Nanobody variants against a Pseudomonadota virulence factor domain-containing protein

The target is a virulence factor domain-containing protein from Pseudomonadota: MAALTIVSWRGIPAQVIVKQGRKSAKVLLSPRFQHAIDRAAMRAGKGGSEAYMADWQRGAPRECGDDLQAEAEAEAARIEARFDDEALKRLVRQKGLACPA

The starting nanobody, numbered sequentially along its chain, is: QVQLQESGGGLVQPGGSLRLSCAASGFTFRLELMYWVRQAPEKGLEWVSTIGFYGETKYYKDSVKGRFTVSRDNAKNTLYLQMNSLKPEDAAQYYCAKTEFDDESNGVNRLGLGYRGQGTQVTVSS

Modelled complex:
């Protein structure tokens, strides 16, 4: 069984990691996610300090299939679809903090 | 496995310049945040600069902003730190580092605690 984790800066995703033992596959989300993180960090006043590093998080792992690369790519595609440009703009305005639904 | 090897340190006069390099192997370099930390005698480990995955995002400690430039060459698996206008307070052992996001240890972004090299010494003569 492999485990899938999403790495985020606050509520803005950056990459998907799938691990199984010593093997891993990692997929970096498209550049618009890093750009959103940069803008959110600037709004939060963290863009010039090590405080920026402290807000990186690993999400709770979940079980996934054994094709590590395929699982990582599929989750990345779901994240790309879920976080359209308007969703990222909203997160930037909120300084990267996810709003409870 | 993960190997980070710093080079380019040396002795310079105040106002001088050095370019540090960090050769990386044992991981997919383009997928990691990279950063520089330094340690002077009788001081703790101090964050200096961070660079994002694509080499566009660059953050600096306030005391080095405008003087230091971080860069990366993902094709060569190499991280750089261009240090200009060096001051005596910049003298330290410099380390490159990466955060391992898939490490399940309880370590929060601890500077230099996970994966870092052996360092390269920068000395600024007085």
């Amino acid at each position: 069984m492999a485990a899938l984790t999403i790495v985020s800066w606050r509520g803005i995703p950056a990459q998907v990691i799938v691990k199984q033992g010593r093997k891993s596959a990692k997929v970096l989300l498209s550049p618009r996610f890093q750009h959103a993180i940069d803008r959110a960090a600037m709004r939060a006043g963290k863009g010039g300090s090590e405080a920026y590093m402290a807000d990186w998080q690993r999400g709770a792992p979940r079980e996934c299939g054994d094709d590590l690369q395929a699982e990582a790519e599929a989750e990345a595609a779901r994240i790309e679809a879920r976080f359209d440009d308007e969703a990222l703009k909203r997160l930037v305005r909120q300084k990267g903090l996810a709003c409870p639904a | 496995q993960v190997q980070l090897q710093e080079s380019g340190g040396g002795l310079v006069q105040p106002g001088g310049s050095l370019r540090l390099s960090c050769a990386a192997s044992g991981f997919t370099f383009r997928l990691e945040l990279m950063y520089w930390v330094r340690q002077a005698p009788e001081k703790g480990l101090e964050w200096v600069s961070t660079i994002g995955f694509y080499g566009e995002t660059k953050y600096y400690k306030d005391s080095v902003k405008g003087r230091f430039t971080v860069s990366r060459d993902n094709a060569k698996n190499t991280l750089y730190l261009q240090m200009n206008s060096l001051k005596p307070e910049d003298a330290a052992q410099y380390y490159c580092a990466k955060t391992e996001f898939d490490d399940e240890s309880n370590g929060v972004n601890r500077l230099g605690l996970g994966y870092r090299g052996q360092g390269t010494q920068v000395t600024v003569s007085s």

All structures and binding changes here are computed predictions for each variant, not measurements.

The first variant combines F53→W in CDR2 with R110→A in CDR3 and is a better predicted binder than the start. F53 rests against target L28 and W56, and tryptophan keeps both while also reaching target A14 and Q34. Nearby, binder T50, Y54 and Y59 gain packing against target Y52, Q34 and D38, respectively. Position 110 has no lasting contact in either form, so the larger ring is the likelier cause, though the swaps are not tested separately. Both carry forward in the incumbent, the best design so far.

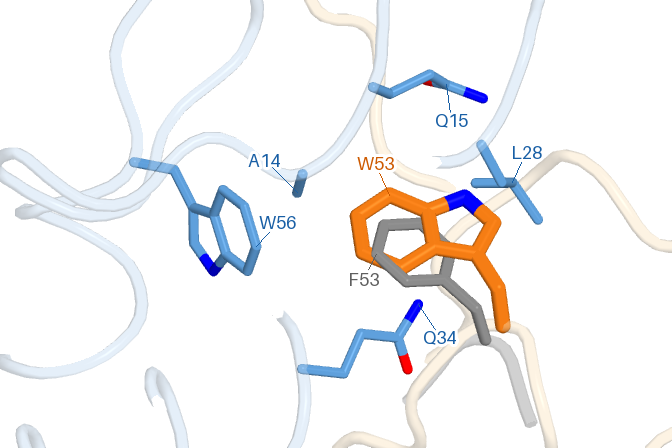
F53→W, with the old side chain in gray, the new one in orange and target A14, Q15, L28, Q34 and W56 in blue. Only one of the repeated predictions is pictured each time, with dashes for its possible hydrogen bonds; a bond that most other predictions lack is treated as absent in the text.

Making W53→V and E56→I in CDR2 with D102→Q in CDR3 gives a far poorer predicted binder. The variant cannot be placed reliably on the target, so only the old contacts offer clues. Valine is probably too small to cover the surface under the tryptophan, and isoleucine cannot reproduce the hydrogen bond from binder E56 to target H35. Binder D102 only grazes target K19 and R58. The incumbent stays.

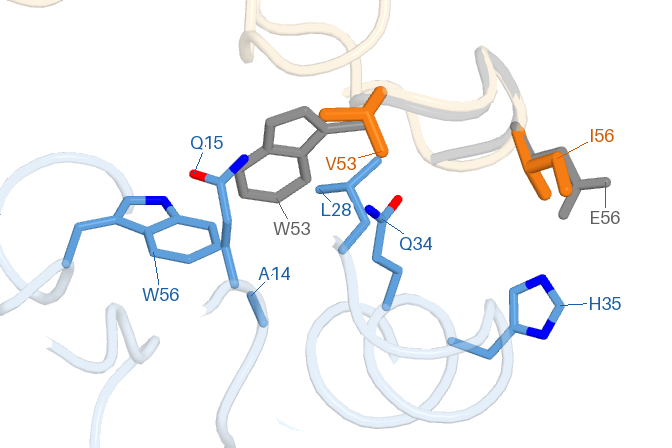
W53→V and E56→I laid onto the earlier design's pose, near target A14, Q15, L28, Q34, H35 and W56.

T50→F, alone in CDR2, yields a better predicted binder and becomes the incumbent. Both side chains lie against target Y52 and M53, but phenylalanine plausibly offers this aromatic ring and methionine a broader nonpolar face. The surroundings adjust too: binder L111 meets target M53 as binder Y35 leaves it, binder Y59 takes over target G48 from framework W47, and binder T57 gains a hydrogen bond to target D38.

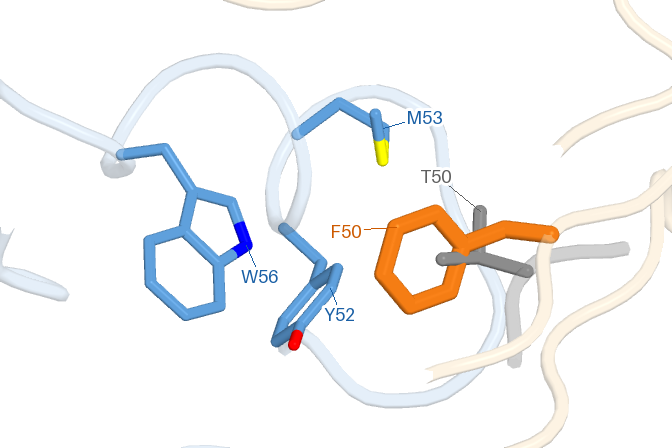
T50→F with target Y52, M53 and W56.

With L31→F in CDR1 and E56→D and Y59→L in CDR2, the nanobody is a poorer predicted binder. F31 retains the backbone hydrogen bond to target Q15 and adds contact with target K26, while D56 still bonds to target H35. L59 stays on target G47 and Y52 but gives up G48, which binder W47 and D62 pick up. Binder T57 also loses its bond to target D38, and binder L111 leaves target M53. These losses may outweigh the gains, but no single swap can be blamed and none is kept.

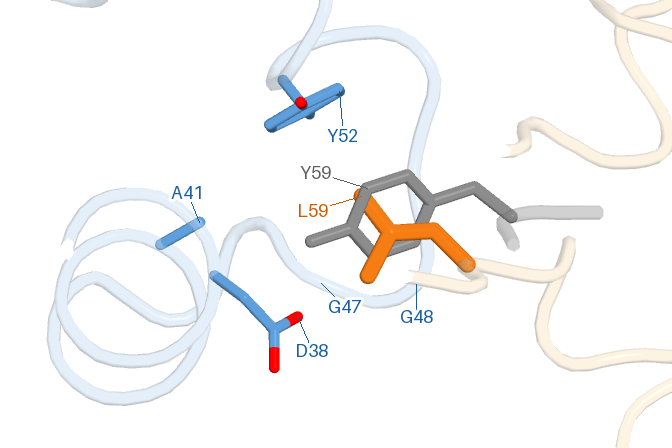
Y59→L with target D38, A41, G47, G48 and Y52.

Y54→F in CDR2 leaves predicted binding about the same. The tyrosine hydrogen-bonds to the backbone of target L29 and leans on target P31 and Q34. Phenylalanine loses the bond, keeps the packing and adds target L28, while binder L33 and D102 lose their contacts with target W56 and K19. The hydroxyl appears dispensable as long as the ring remains. The incumbent keeps Y54.

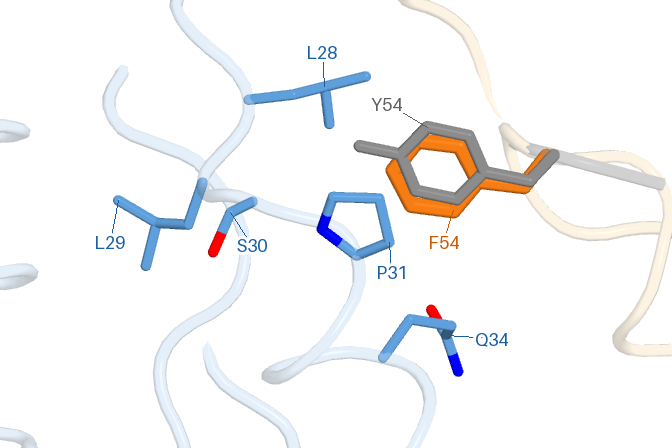
Y54→F with target L28, L29, S30, P31 and Q34.

A variant carrying W53→Y in CDR2 with D102→P and E104→Y in CDR3 is a comparable predicted binder and is not adopted. Y53 gives up target A14 and W56 but stays against target Q15 and L28, and its new hydrogen bond to Q15 may compensate for the smaller ring. Proline, which has no backbone NH, loses the bond from position 102 to target K19. Position 104 remains peripheral, brushing target P61 instead of R58.

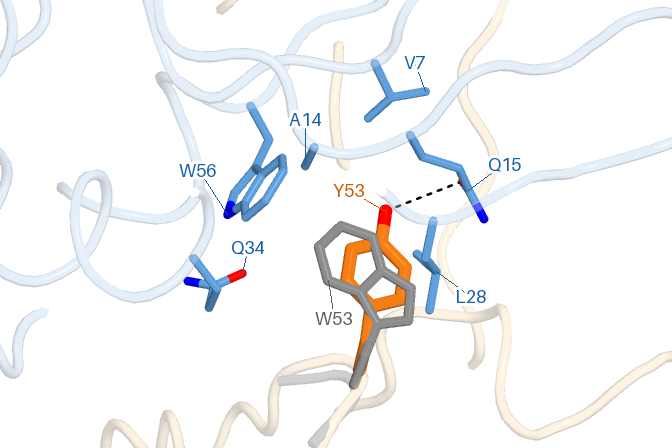
W53→Y with target V7, A14, Q15, L28, Q34 and W56.

D102→E in CDR3 makes no appreciable difference to predicted binding. The backbone hydrogen bond to target K19 persists, and the longer side chain now lies against target I17 and forms a salt bridge with target K26. These contacts look favorable, so they do not explain the flat outcome. The incumbent is unchanged.

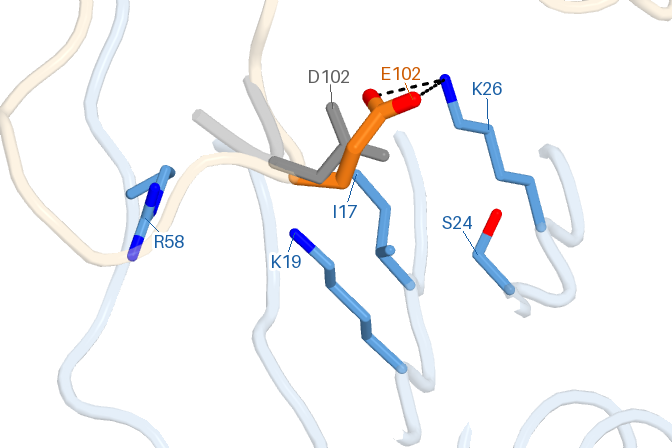
D102→E with target I17, K19, S24, K26 and R58.

Pairing T57→R in CDR2 with E104→D in CDR3 produces a poorer predicted binder, and both are dropped. T57 hydrogen-bonds to Q34 and D38 on a target helix. Arginine still touches D38 but makes neither bond, and no salt bridge appears despite the opposite charges, which suggests that a short polar side chain fits this spot better. D104 loses a glancing contact with target R58, and binder D102 and L111 let go of target K19 and M53, so the cost may be shared.

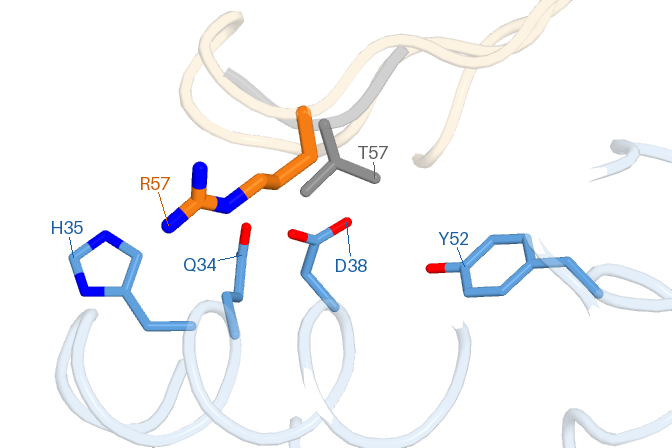
T57→R with target Q34, H35, D38 and Y52.

L33→N in CDR1, together with F101→K and A110→I in CDR3, makes a far poorer predicted binder. No trustworthy complex emerges, and the variant is discarded. In the incumbent, L33 and F101 both press on target W56, F101 also covers target V7, and A110 just reaches target M53. Putting an amide and a charge against the nonpolar V7 and W56 is a likely cause, although crowding by isoleucine cannot be excluded.

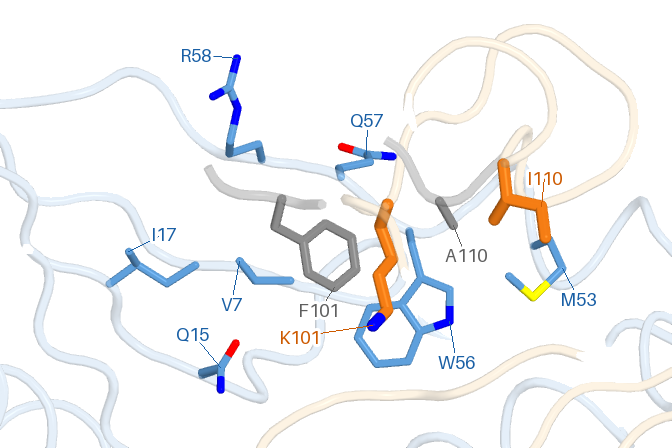
F101→K and A110→I laid onto the earlier design's pose, near target V7, Q15, I17, M53, W56 and R58.

The single swap E32→Q in CDR1 results in a far poorer predicted binder. E32 forms a salt bridge with target K26, whereas glutamine, nearly the same size but neutral, finds no stable partner on the target. A new contact between binder V108 and target W56 does not make up for it. The negative charge therefore seems to be what matters here, and E32 stays.

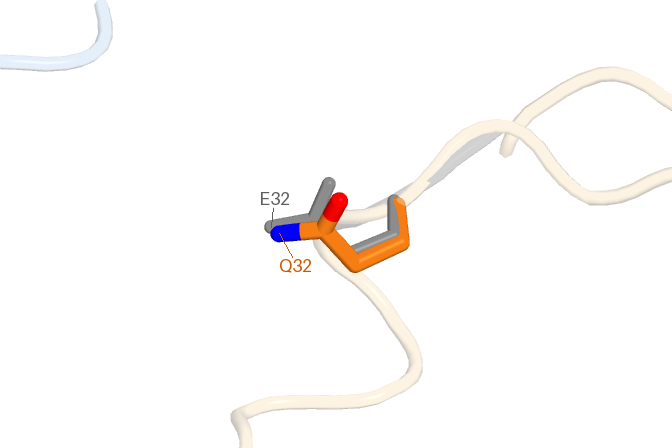
E32→Q, with the old binder laid onto the new pose and no target residue close enough to be drawn.

After D103→N and S105→N in CDR3, predicted binding is roughly level with the incumbent's. Position 103 goes from skimming target R58 to making a backbone hydrogen bond with it, and position 105 goes from no regular contact to a light touch on the same residue. This stretch of the loop seems to tolerate small polar substitutions. The variant is set aside.

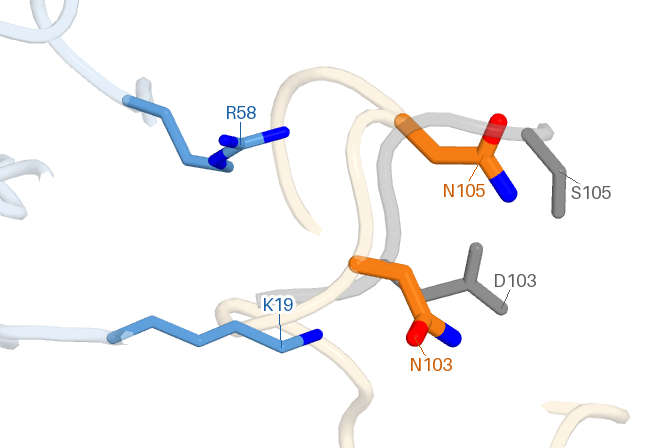
D103→N and S105→N with target K19 and R58.

S105→N on its own gives an essentially equivalent predicted binder, so the incumbent holds. Serine has no persistent target contact, while asparagine makes a backbone hydrogen bond to target R58. As in the previous variant, another bond to this arginine brings no evident benefit, perhaps because it only replaces one to water.

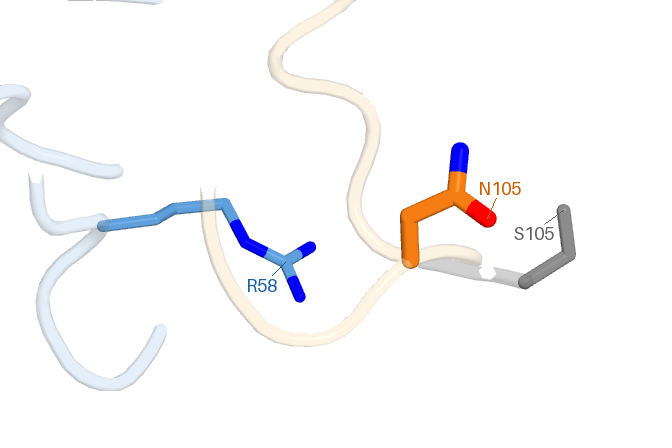
S105→N with target R58.

Combining F50→T in CDR2 with S105→D and L111→D in CDR3 leads to a poorer predicted binder, which is not kept. T50 holds on to target M53 but loses Y52, D111 abandons the leucine's contact with target M53, and D105 merely grazes target R58. Binder W53 and Y59 also slip off target Q15 and G48. The result agrees with the earlier gain from phenylalanine alone, though placing a charge at 111 near the methionine may contribute.

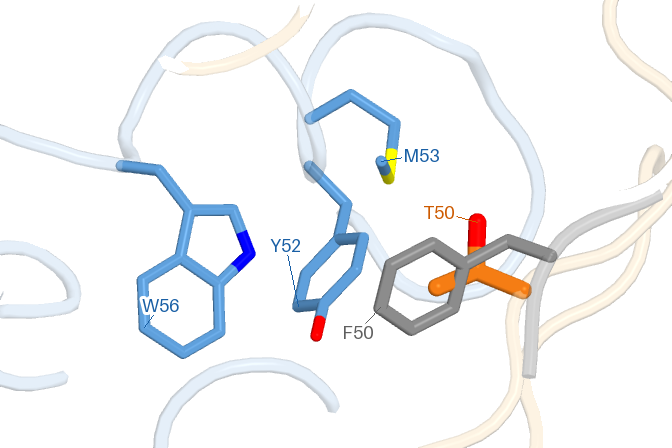
F50→T with target Y52, M53 and W56.

The variant with L33→F in CDR1 and D103→Q in CDR3 is a poorer predicted binder than the incumbent. F33 sits on target W56 as leucine does, and Q103 turns a faint contact with target R58 into a backbone hydrogen bond. The contacts do not account for the decline. A rigid ring at 33 may fit less comfortably, but that swap is not isolated. Neither carries forward.

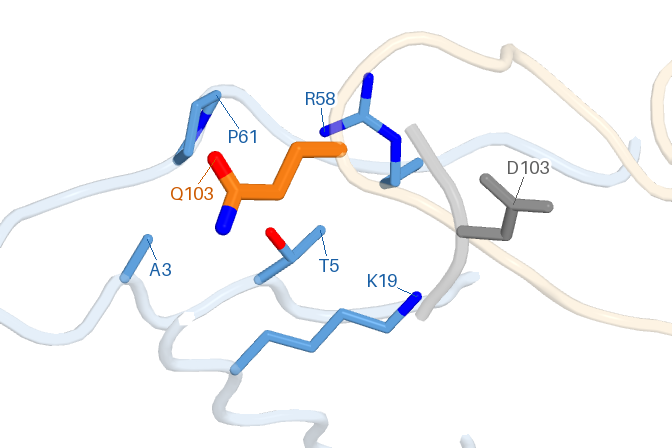
D103→Q, with the old binder laid onto the new pose, near target A3, T5, K19, R58 and P61.

Y54→V in CDR2 plus E104→W in CDR3 makes for a far poorer predicted binder, and the incumbent remains. Valine loses the tyrosine's bond to the target L29 backbone and its packing on target P31 and Q34. W104 settles against target T5, K19 and R58, where glutamate only skims R58. Since phenylalanine is tolerated at 54, valine's short reach is a plausible problem, although the bulky tryptophan could also disturb CDR3.

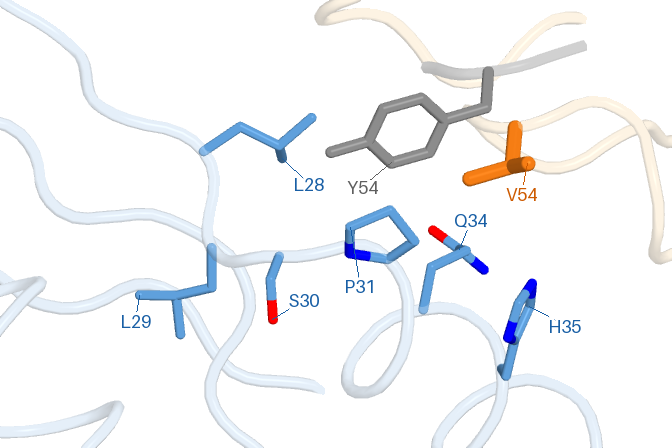
Y54→V with target L28, L29, S30, P31, Q34 and H35.

Y54→R in CDR2, with D102→E and S105→N in CDR3, gives a better predicted binder and a new incumbent. Arginine loses target Q34 but is long enough to keep the bond to the target L29 backbone and the contact with P31. E102 retains the backbone bond to target K19, lies along target I17, K19 and K26, hydrogen-bonds to S24 and forms a salt bridge with K26. N105 has no steady partner, and binder Y35 returns to target M53. D102→E and S105→N each change little alone and Y54→R is never tried alone, so the gain may come from the arginine or from the combination.

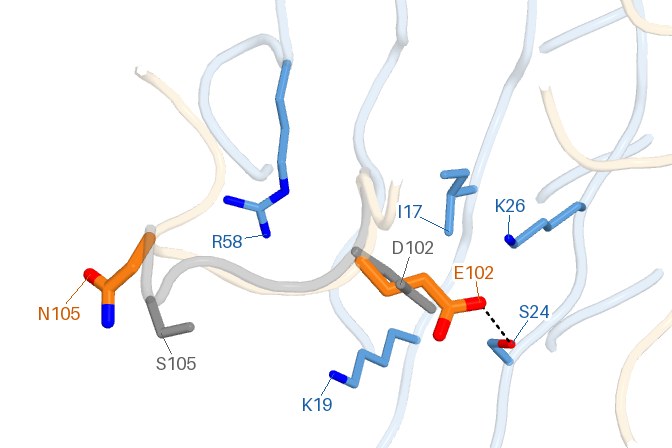
D102→E and S105→N with target I17, K19, S24, K26 and R58.

The best design overall carries T50→F, F53→W, Y54→R, D102→E, S105→N and R110→A. It is a far better predicted binder than the start, with an interface modelled at moderate confidence: QVQLQESGGGLVQPGGSLRLSCAASGFTFRLELMYWVRQAPEKGLEWVSFIGWRGETKYYKDSVKGRFTVSRDNAKNTLYLQMNSLKPEDAAQYYCAKTEFEDENNGVNALGLGYRGQGTQVTVSS

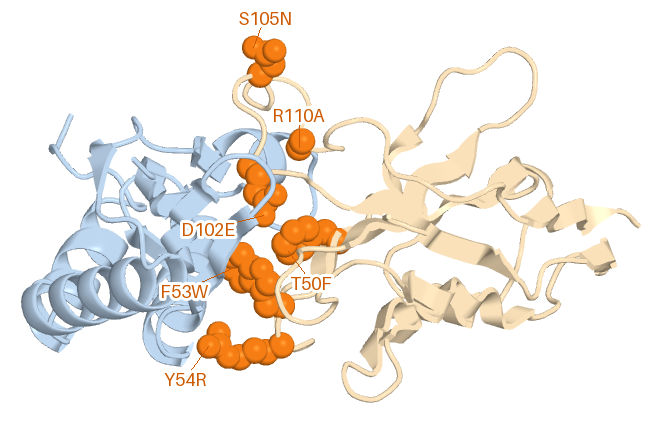
The whole final complex, with the target in pale blue, the binder in pale orange and the side chains that differ from the start as orange spheres.

Against this target, the predictions favor aromatic bulk in CDR2: phenylalanine at 50 against target Y52, and tryptophan, or perhaps tyrosine, at 53 over target Q15 and L28. They strongly favor a negative charge at 32 facing target K26, which glutamate at 102 can also reach. Position 54 appears to need enough length to meet target P31, whether from tyrosine, phenylalanine or arginine. Evidence from combined swaps supports keeping nonpolar L33 and F101 on target W56, a small hydrogen-bonding T57 at target Q34 and D38, and Y59 beside target G47, G48 and Y52.

The predictions disfavor neutralizing E32 and, less directly, valine at 53 or 54, extra bulk at 33 or 57, and polar or charged side chains against target V7, M53 and W56. Added contacts from binder positions 103 to 105 around target R58 show no predicted benefit of their own.